Student: Which surface of the target does the binder cover?

The target is an antibiotic biosynthesis monooxygenase from Paracoccaceae: MHFIVNHLPIRADADWPEMARRFGDFAAGLKVSRPGVTSALLLRAGEEEAIVIVGYADLATLKDVSSNVAAPWFAENIRPYLSGPAARSVGEMLAGFA

The starting antibody Fv, numbered sequentially along each chain, is: VH: QVQLQESGPGLVKPSETLSLTCTVSGFDIDLSDLHWVRQAPGKGLEWLGVIEFGAVTEYNTPFTSRLTISVDTSKNQFSLKLSSVTAADTAVYYCARQRWGTFDHWGQGTLVTVSS VL: EIVLTQSPDFQSVTPKEKVTITCRASQSVRKNLHWYQQKPDQSPKLLIKHATTLQSGIPSRFSGSGSGTDFTLTINSLEAEDAATYYCQQSKYYKFTFGQGTKLEIK

Predicted starting complex, target first:
Amino acid sequence: MHFIVNHLPIRADADWPEMARRFGDFAAGLKVSRPGVTSALLLRAGEEEAIVIVGYADLATLKDVSSNVAAPWFAENIRPYLSGPAARSVGEMLAGFA
Amino acid sequence: QVQLQESGPGLVKPSETLSLTCTVSGFDIDLSDLHWVRQAPGKGLEWLGVIEFGAVTEYNTPFTSRLTISVDTSKNQFSLKLSSVTAADTAVYYCARQRWGTFDHWGQGTLVTVSS
Amino acid sequence: EIVLTQSPDFQSVTPKEKVTITCRASQSVRKNLHWYQQKPDQSPKLLIKHATTLQSGIPSRFSGSGSGTDFTLTINSLEAEDAATYYCQQSKYYKFTFGQGTKLEIK
């Protein structure tokens, strides 16, 4: 299992309910259409910070789905809420459950 | 070990297209945000743009009509094309990897001269 | 666009002196301010990340301070090899920007 973790700097005037609704609709669609996506979470980490965590069954699925589906969607639907660039990490799950 | 290396012609004629390639190794190009930065002789650093993970691009405002950044993941390369060049585009061009907002690794730079 | 203004533009310094370089941002970048060293004919080298964090492999005579709009790079006992141009860079806002640079020369 592999995860992408994004730390998002959020604009002070962002509409959090609408941002969350957009993400929730997208995540629900991924769960149905892309069985290799194992989780998709949007967390509020502060007034001007969000964390997005997306889990994938393997690295190949991560690269395919993130590049061809998630990143274009994110650019159109979430990036307007950002005050600057996202900080990204990719990790392999060594322990735990999701 | 992380490496980036610029390549391309060192001389470009005015009005033509400047074309450079950055070859990377030691990290996953598919999962990286990759930048071009230039420096005119005797001048400061100028950010040109980025190709983000997922092939999403951002360009510095003066370059939006002339600049294209692209990636070829199968070759571990990303590229810069700058159209309609003038002498003002003479500079050392760097490719760089961004990590948490910083440029932690840079190519060695390549001088491109725009001259008849 | 976030404008970063460095001061001074140029400084001639004696070895073992303490050197202070400032960077002022046109609006708050919080801690998203980074410092680079560039020697002649070399690529820039990351010194300080996120205002205060020393990059791995950088000598401890370098330190950074500040938050918001006012930032300082300090060299606490200058060595001859520190003769270079120094740049600040912000990453809080899209369209990353650099300061104009500060050139240090050895007397």

Tutor: It covers a helical stretch carrying target K63 and R79, the loop around P85, and the strand bearing R88. Heavy-chain acids meet those three positive charges, while light-chain aromatic rings rest against the loop. Every structure and outcome here is a computed prediction, and none is a laboratory measurement.

Student: What happens with light-chain R30Y, Y93F and F96M?

Tutor: Light-chain R30 grazes target E48, Y93 skims the target's S83–P85 loop, and F96 rests on its P85. The variant ranks worse than the parent sequence, meaning the best design so far. No reliable binding arrangement emerges, so the contacts cannot say which change is responsible.

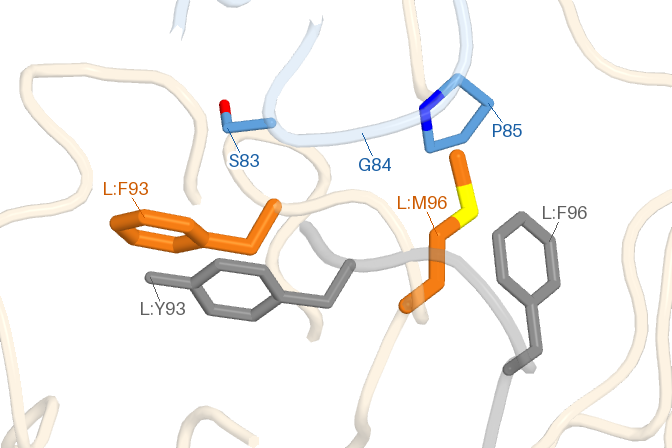
Light-chain Y93F and F96M are shown with old side chains in gray, new ones in orange, and target S83, G84 and P85 in blue. Each close-up shows one of several predicted models, with close polar atoms joined by dashes; some don't hold up in repeat predictions, and the text doesn't count them.

Student: And heavy-chain F53A alone?

Tutor: This CDR-H2 ring lies against target I4, S66 and R88. Predicted affinity falls, and the antibody's placement becomes uncertain. Alanine probably leaves too little surface to replace the ring.

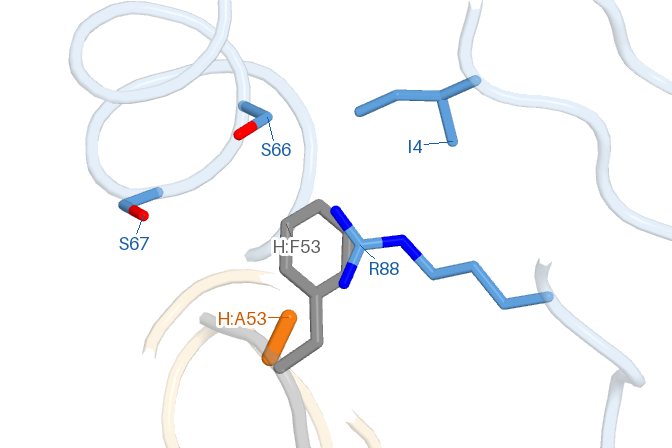
Heavy-chain F53A appears with target I4, S66, S67 and R88.

Student: What about heavy-chain E58D with light-chain Y94R and F96T?

Tutor: Heavy-chain E58 forms a salt bridge with target R79. Light-chain Y94 hydrogen-bonds to target R79 and the G84 backbone, and shares target P85 with light-chain F96. This variant is expected to be a weaker binder, with no dependable placement. A shorter acid and a new positive charge near R79 could both hurt.

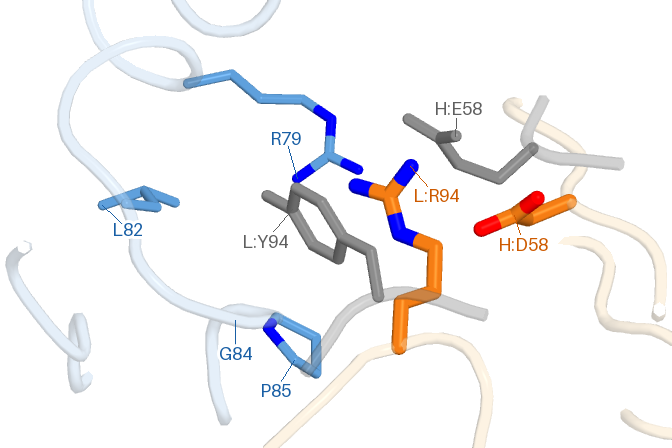
Light-chain Y94R and heavy-chain E58D are drawn with target R79, G84 and P85.

Student: Suppose heavy-chain F53T and G54Y accompany light-chain K92N.

Tutor: The ring against target I4, S66 and R88 goes again. Heavy-chain G54 only brushes target S67 and A71, and light-chain K92 skims the target loop. The modelled interaction gets weaker and its geometry is unresolved. Losing the ring may suffice, as with alanine.

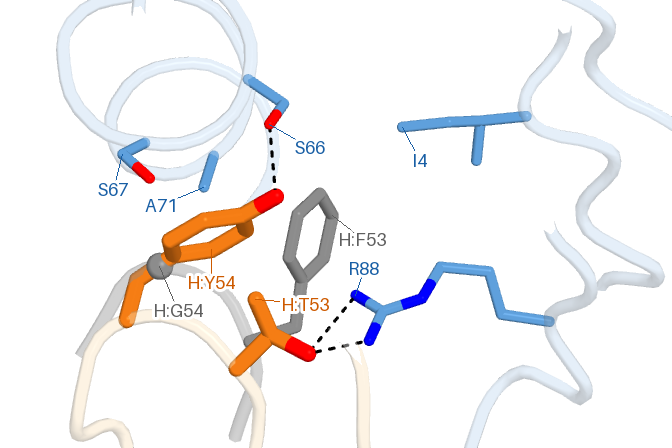
Heavy-chain F53T and G54Y appear with target I4, S66, S67, A71 and R88.

Student: How do light-chain R30N and F96I fare?

Tutor: The old residues graze target E48 and lean on target P85, respectively. The ranking is about level, so the parent sequence stays. Isoleucine still covers P85, asparagine has no lasting contact, and light-chain K92 gains a salt bridge to target E48. An aromatic ring seems dispensable at light-chain 96 in this combination.

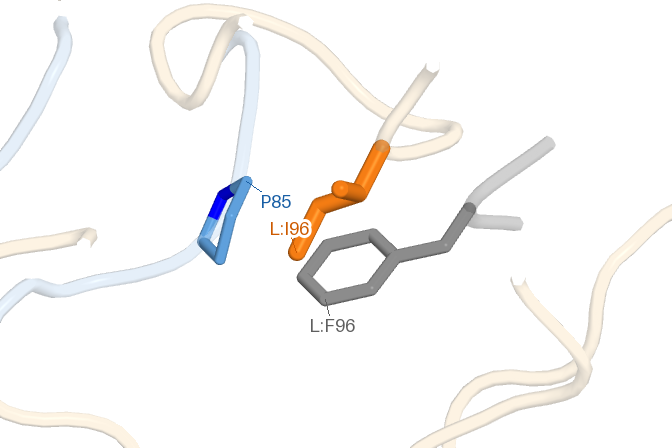
Light-chain F96I is shown beside target P85.

Student: And heavy-chain D28E with F53G?

Tutor: Heavy-chain D28, in CDR-H1, pairs with target K63, while F53 meets target I4, S66 and R88. The variant ranks worse and cannot be placed reliably. Glutamate keeps the charge, so the missing ring is the likelier cause.

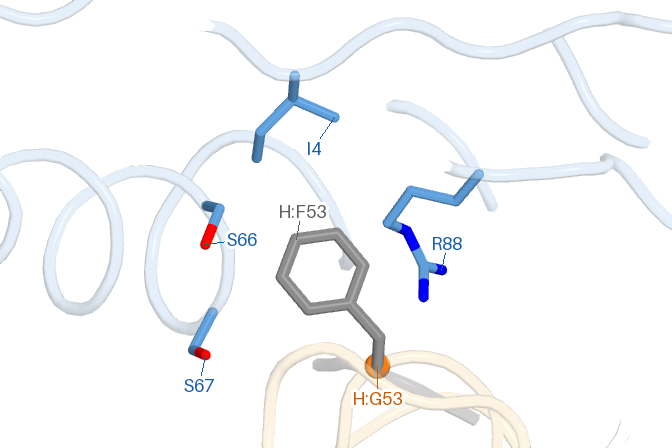
Heavy-chain F53G is drawn with target I4, S66, S67 and R88.

Student: What does light-chain Y94E do by itself?

Tutor: This CDR-L3 tyrosine lies across target R79, G84 and P85, making hydrogen bonds as well. With glutamate, predicted affinity falls. No trustworthy structure results, but possible attraction to R79 apparently cannot replace what the tyrosine provides.

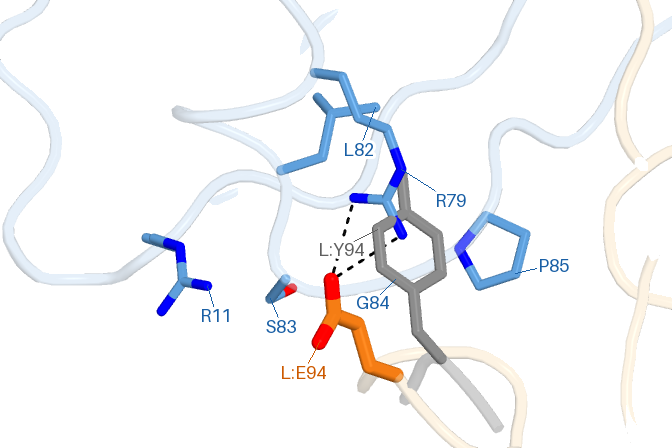
Light-chain Y94E appears with target R79, G84, P85 and nearby residues.

Student: What about heavy-chain F53P with G101L?

Tutor: Heavy-chain F53 contacts target I4, S66 and R88, whereas G101, in CDR-H3, has no consistent partner. The modelled interaction gets far stronger, and this becomes the parent sequence. Proline keeps contact with target R88, and leucine reaches target P85 and A87. Heavy-chain E58 and light-chain Y94 lose their packing against target R79. The leucine may bury more nonpolar surface while proline stiffens CDR-H2, but neither change is tested alone.

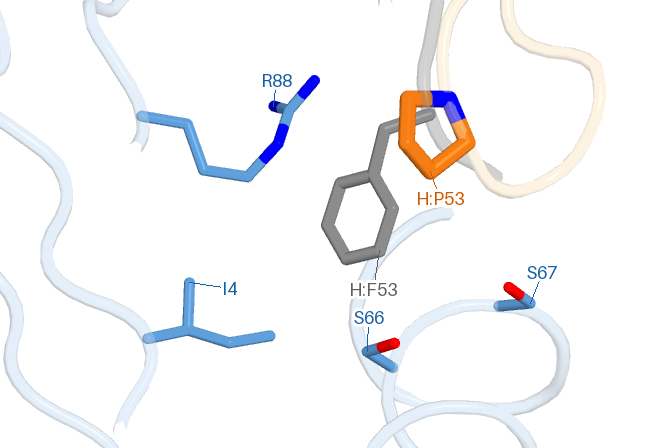
Heavy-chain F53P is shown with target I4, S66, S67 and R88.

Student: How about heavy-chain S32Y and G54I with light-chain F96L?

Tutor: Heavy-chain S32 has no stable contact, G54 brushes target S67 and A71, and light-chain F96 rests on target P85. Predicted affinity falls sharply. Isoleucine meets target S67, A71 and P72, tyrosine grazes R88, and leucine keeps P85, but heavy-chain D30 loses a salt bridge to target K63. The added bulk may shift the heavy-chain loops.

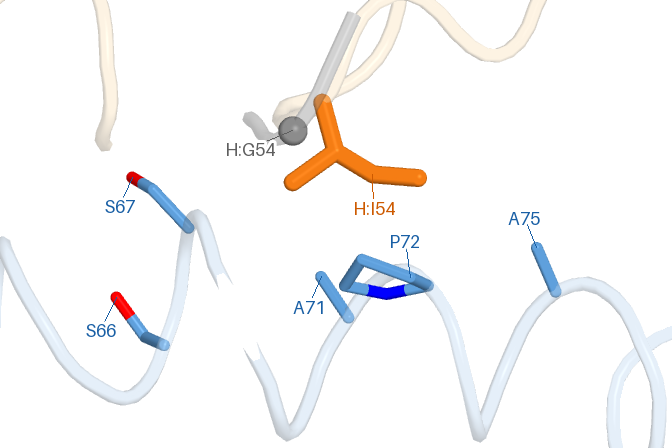
Heavy-chain G54I appears with target S67, A71, P72 and their neighbors.

Student: And heavy-chain E52D and P53W with light-chain F96I?

Tutor: Heavy-chain E52 pairs with target R79, P53 touches target R88, and light-chain F96 covers target P85. This variant ranks worse. The shorter acid pairs with R88 instead, tryptophan hydrogen-bonds to target S66 and contacts S67, R88 and V90, and isoleucine lets go of P85. The gains seemingly fail to repay the losses at R79 and P85.

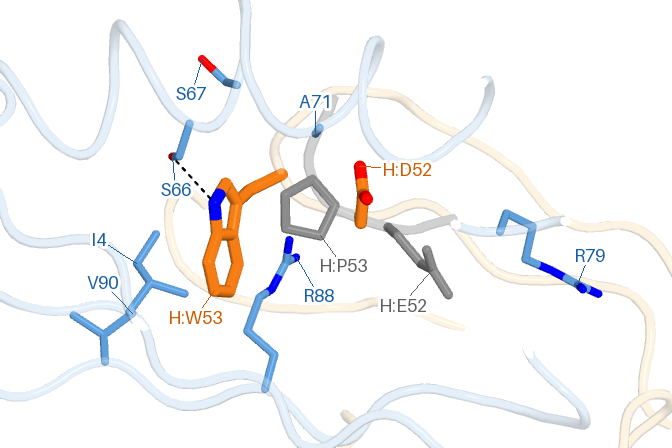
Heavy-chain P53W and E52D are drawn with target S66, S67, R79, R88 and V90.

Student: What if heavy-chain W100F joins light-chain Y94E and F96Y?

Tutor: In the parent sequence, heavy-chain W100 spans target H7, A87 and S89, and both light-chain rings touch target P85. A weaker binder is expected. Phenylalanine retains only S89, while tyrosine keeps P85. The glutamate touches target G84 and pairs with R79, but heavy-chain E58 loses its own bridge there, suggesting that one charge pair merely replaces another.

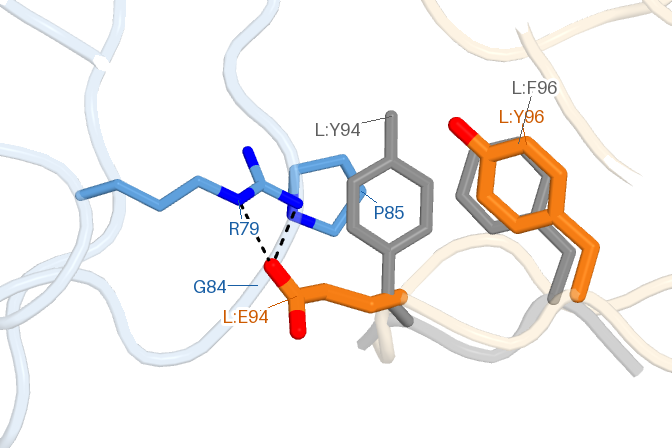
Light-chain Y94E and F96Y appear with target R79, G84 and P85.

Student: What comes of heavy-chain P53G and V56I?

Tutor: The proline sits against target R88 and the valine against target A75. The modelled interaction gets weaker. Isoleucine adds target A71, but glycine only skims S67 and R88. Heavy-chain L31 gains a backbone hydrogen bond to target R88, while heavy-chain D30 loses its bridge to target K63. Glycine may leave the loop too flexible.

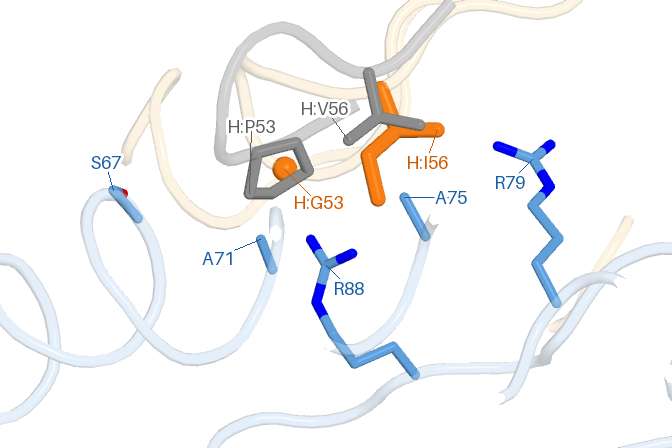
Heavy-chain V56I and P53G are shown with target S67, A71, A75 and R88.

Student: And light-chain Y94W alone?

Tutor: The tyrosine now rests on target P85. Predicted affinity rises, and the change enters the parent sequence. Tryptophan covers both target G84 and P85. Glycine leaves the loop's backbone accessible, which probably suits a broad, flat ring.

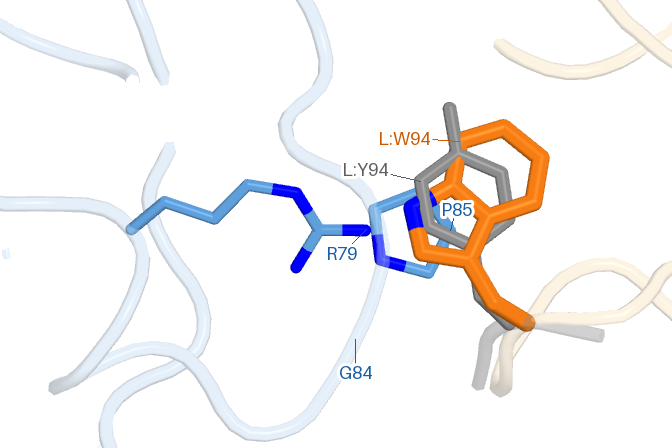
Light-chain Y94W is drawn with target R79, G84 and P85.

Student: How do heavy-chain D33N and P53A fare?

Tutor: Both old residues engage target R88, the aspartate through a salt bridge and the proline through packing. The variant ranks far worse, with no credible placement. Neutralizing the arginine's partner is a plausible cause, though losing proline may contribute.

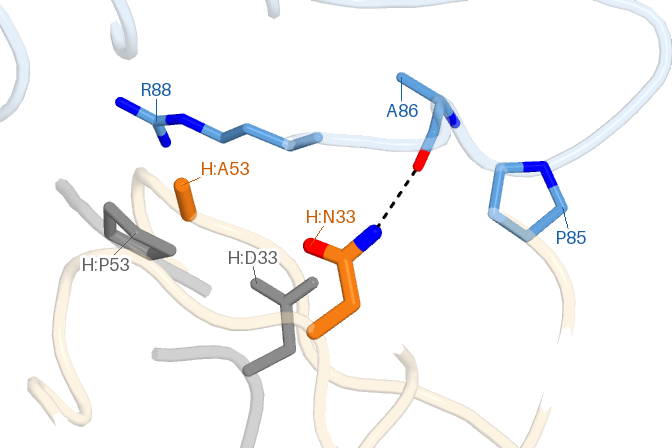
Heavy-chain P53A and D33N appear with target P85, A86 and R88.

Student: What about light-chain Y93N, W94V and F96P?

Tutor: The tyrosine grazes target S83 and P85, the tryptophan covers G84 and P85, and the phenylalanine meets P85. This is expected to be a much weaker binder. Valine keeps P85, asparagine just brushes it, and proline loses contact. Heavy-chain D28, D30 and L31 gain contacts with target K63, S67 and L62, respectively, but these apparently cannot offset stripping the rings from CDR-L3.

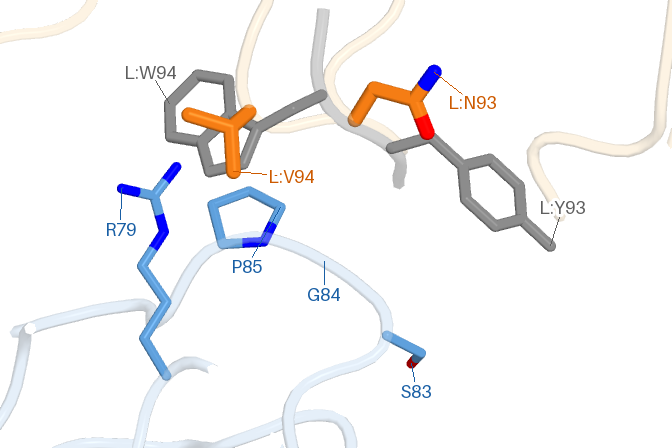
Light-chain W94V and Y93N are shown with target R79, S83, G84 and P85.

Student: And heavy-chain P53S by itself?

Tutor: The proline leans on target R88. Predicted affinity falls with serine, which hydrogen-bonds to target S67 instead. This isolated change suggests that proline's packing or rigidity is worth more than that polar contact.

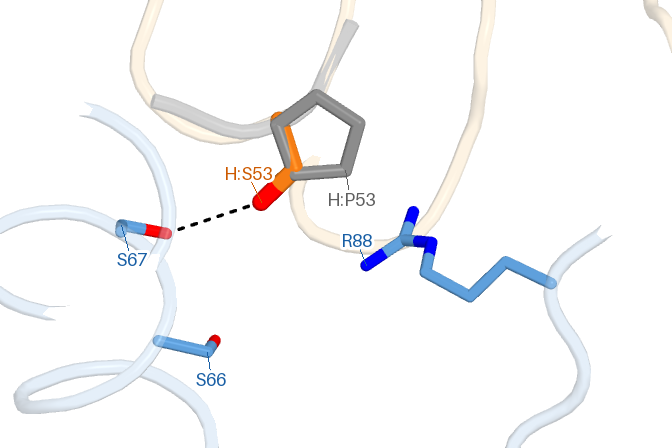
Heavy-chain P53S is drawn with target S66, S67 and R88.

Student: What happens with heavy-chain R99E and W100Q plus light-chain Y93K?

Tutor: Heavy-chain R99 has no persistent contact, W100 spans target H7, A87 and S89, and light-chain Y93 grazes target S83 and P85. The variant ranks better and becomes the parent sequence. Glutamine hydrogen-bonds to target S89 and the R88 backbone, and heavy-chain L31 gains a backbone hydrogen bond to R88. The glutamate finds no regular partner, and the lysine only skims the target loop. An amide may suit the strand's polar groups, but the three changes cannot be separated.

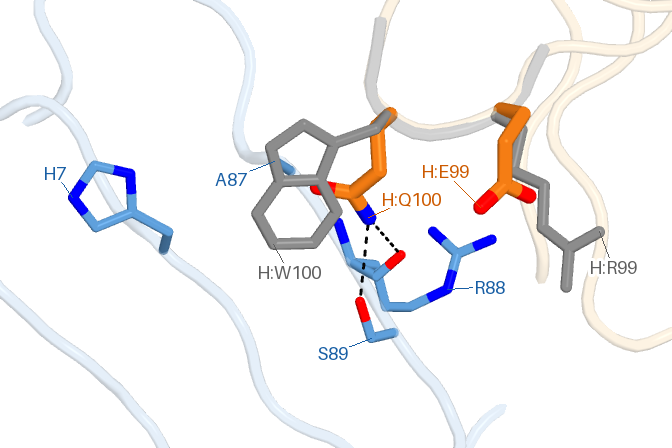
Heavy-chain W100Q and R99E appear with target H7, A87, R88 and S89.

Student: Which design is best overall?

Tutor: That one, carrying heavy-chain F53P, R99E, W100Q and G101L with light-chain Y93K and Y94W. It ranks far better than the start, and its interface is predicted with confidence.

Its sequence is: VH: QVQLQESGPGLVKPSETLSLTCTVSGFDIDLSDLHWVRQAPGKGLEWLGVIEPGAVTEYNTPFTSRLTISVDTSKNQFSLKLSSVTAADTAVYYCARQEQLTFDHWGQGTLVTVSS VL: EIVLTQSPDFQSVTPKEKVTITCRASQSVRKNLHWYQQKPDQSPKLLIKHATTLQSGIPSRFSGSGSGTDFTLTINSLEAEDAATYYCQQSKKWKFTFGQGTKLEIK

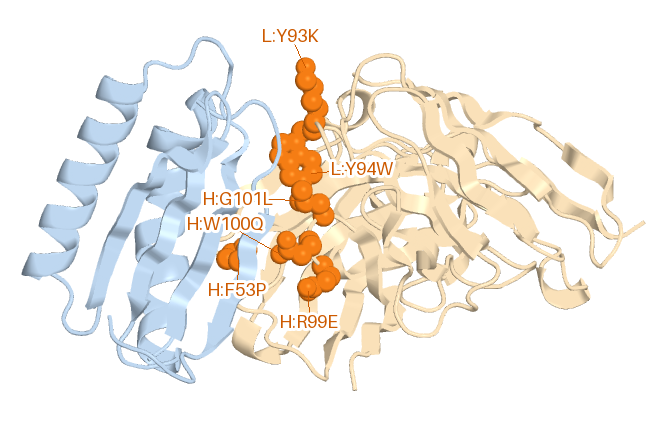
The whole final complex shows the target in pale blue, the binder in pale orange, and side chains that differ from the start as orange spheres.

Student: So what does this target want from a binder?

Tutor: The predictions favor acids facing its positive charges: heavy-chain D28 at target K63, D33 at target R88, and E52 and E58 at target R79. They favor nonpolar cover for target P85, from light-chain W94 and F96 and heavy-chain L101, while heavy-chain L31 and V56 lie against the helical surface. Along the target's strand, they favor proline at heavy-chain 53 and a hydrogen-bonding glutamine at heavy-chain 100, although the glutamine, like L101, is only seen to help alongside other changes.

They argue against glycine, alanine or serine at heavy-chain 53 and against charged or small residues at light-chain 94. Variants that shorten or neutralize the acids facing the target's arginines, or add bulk at heavy-chain 54, also rank worse, though always with other changes present. New contacts are seldom favored when they cost a salt bridge or the cover over target P85.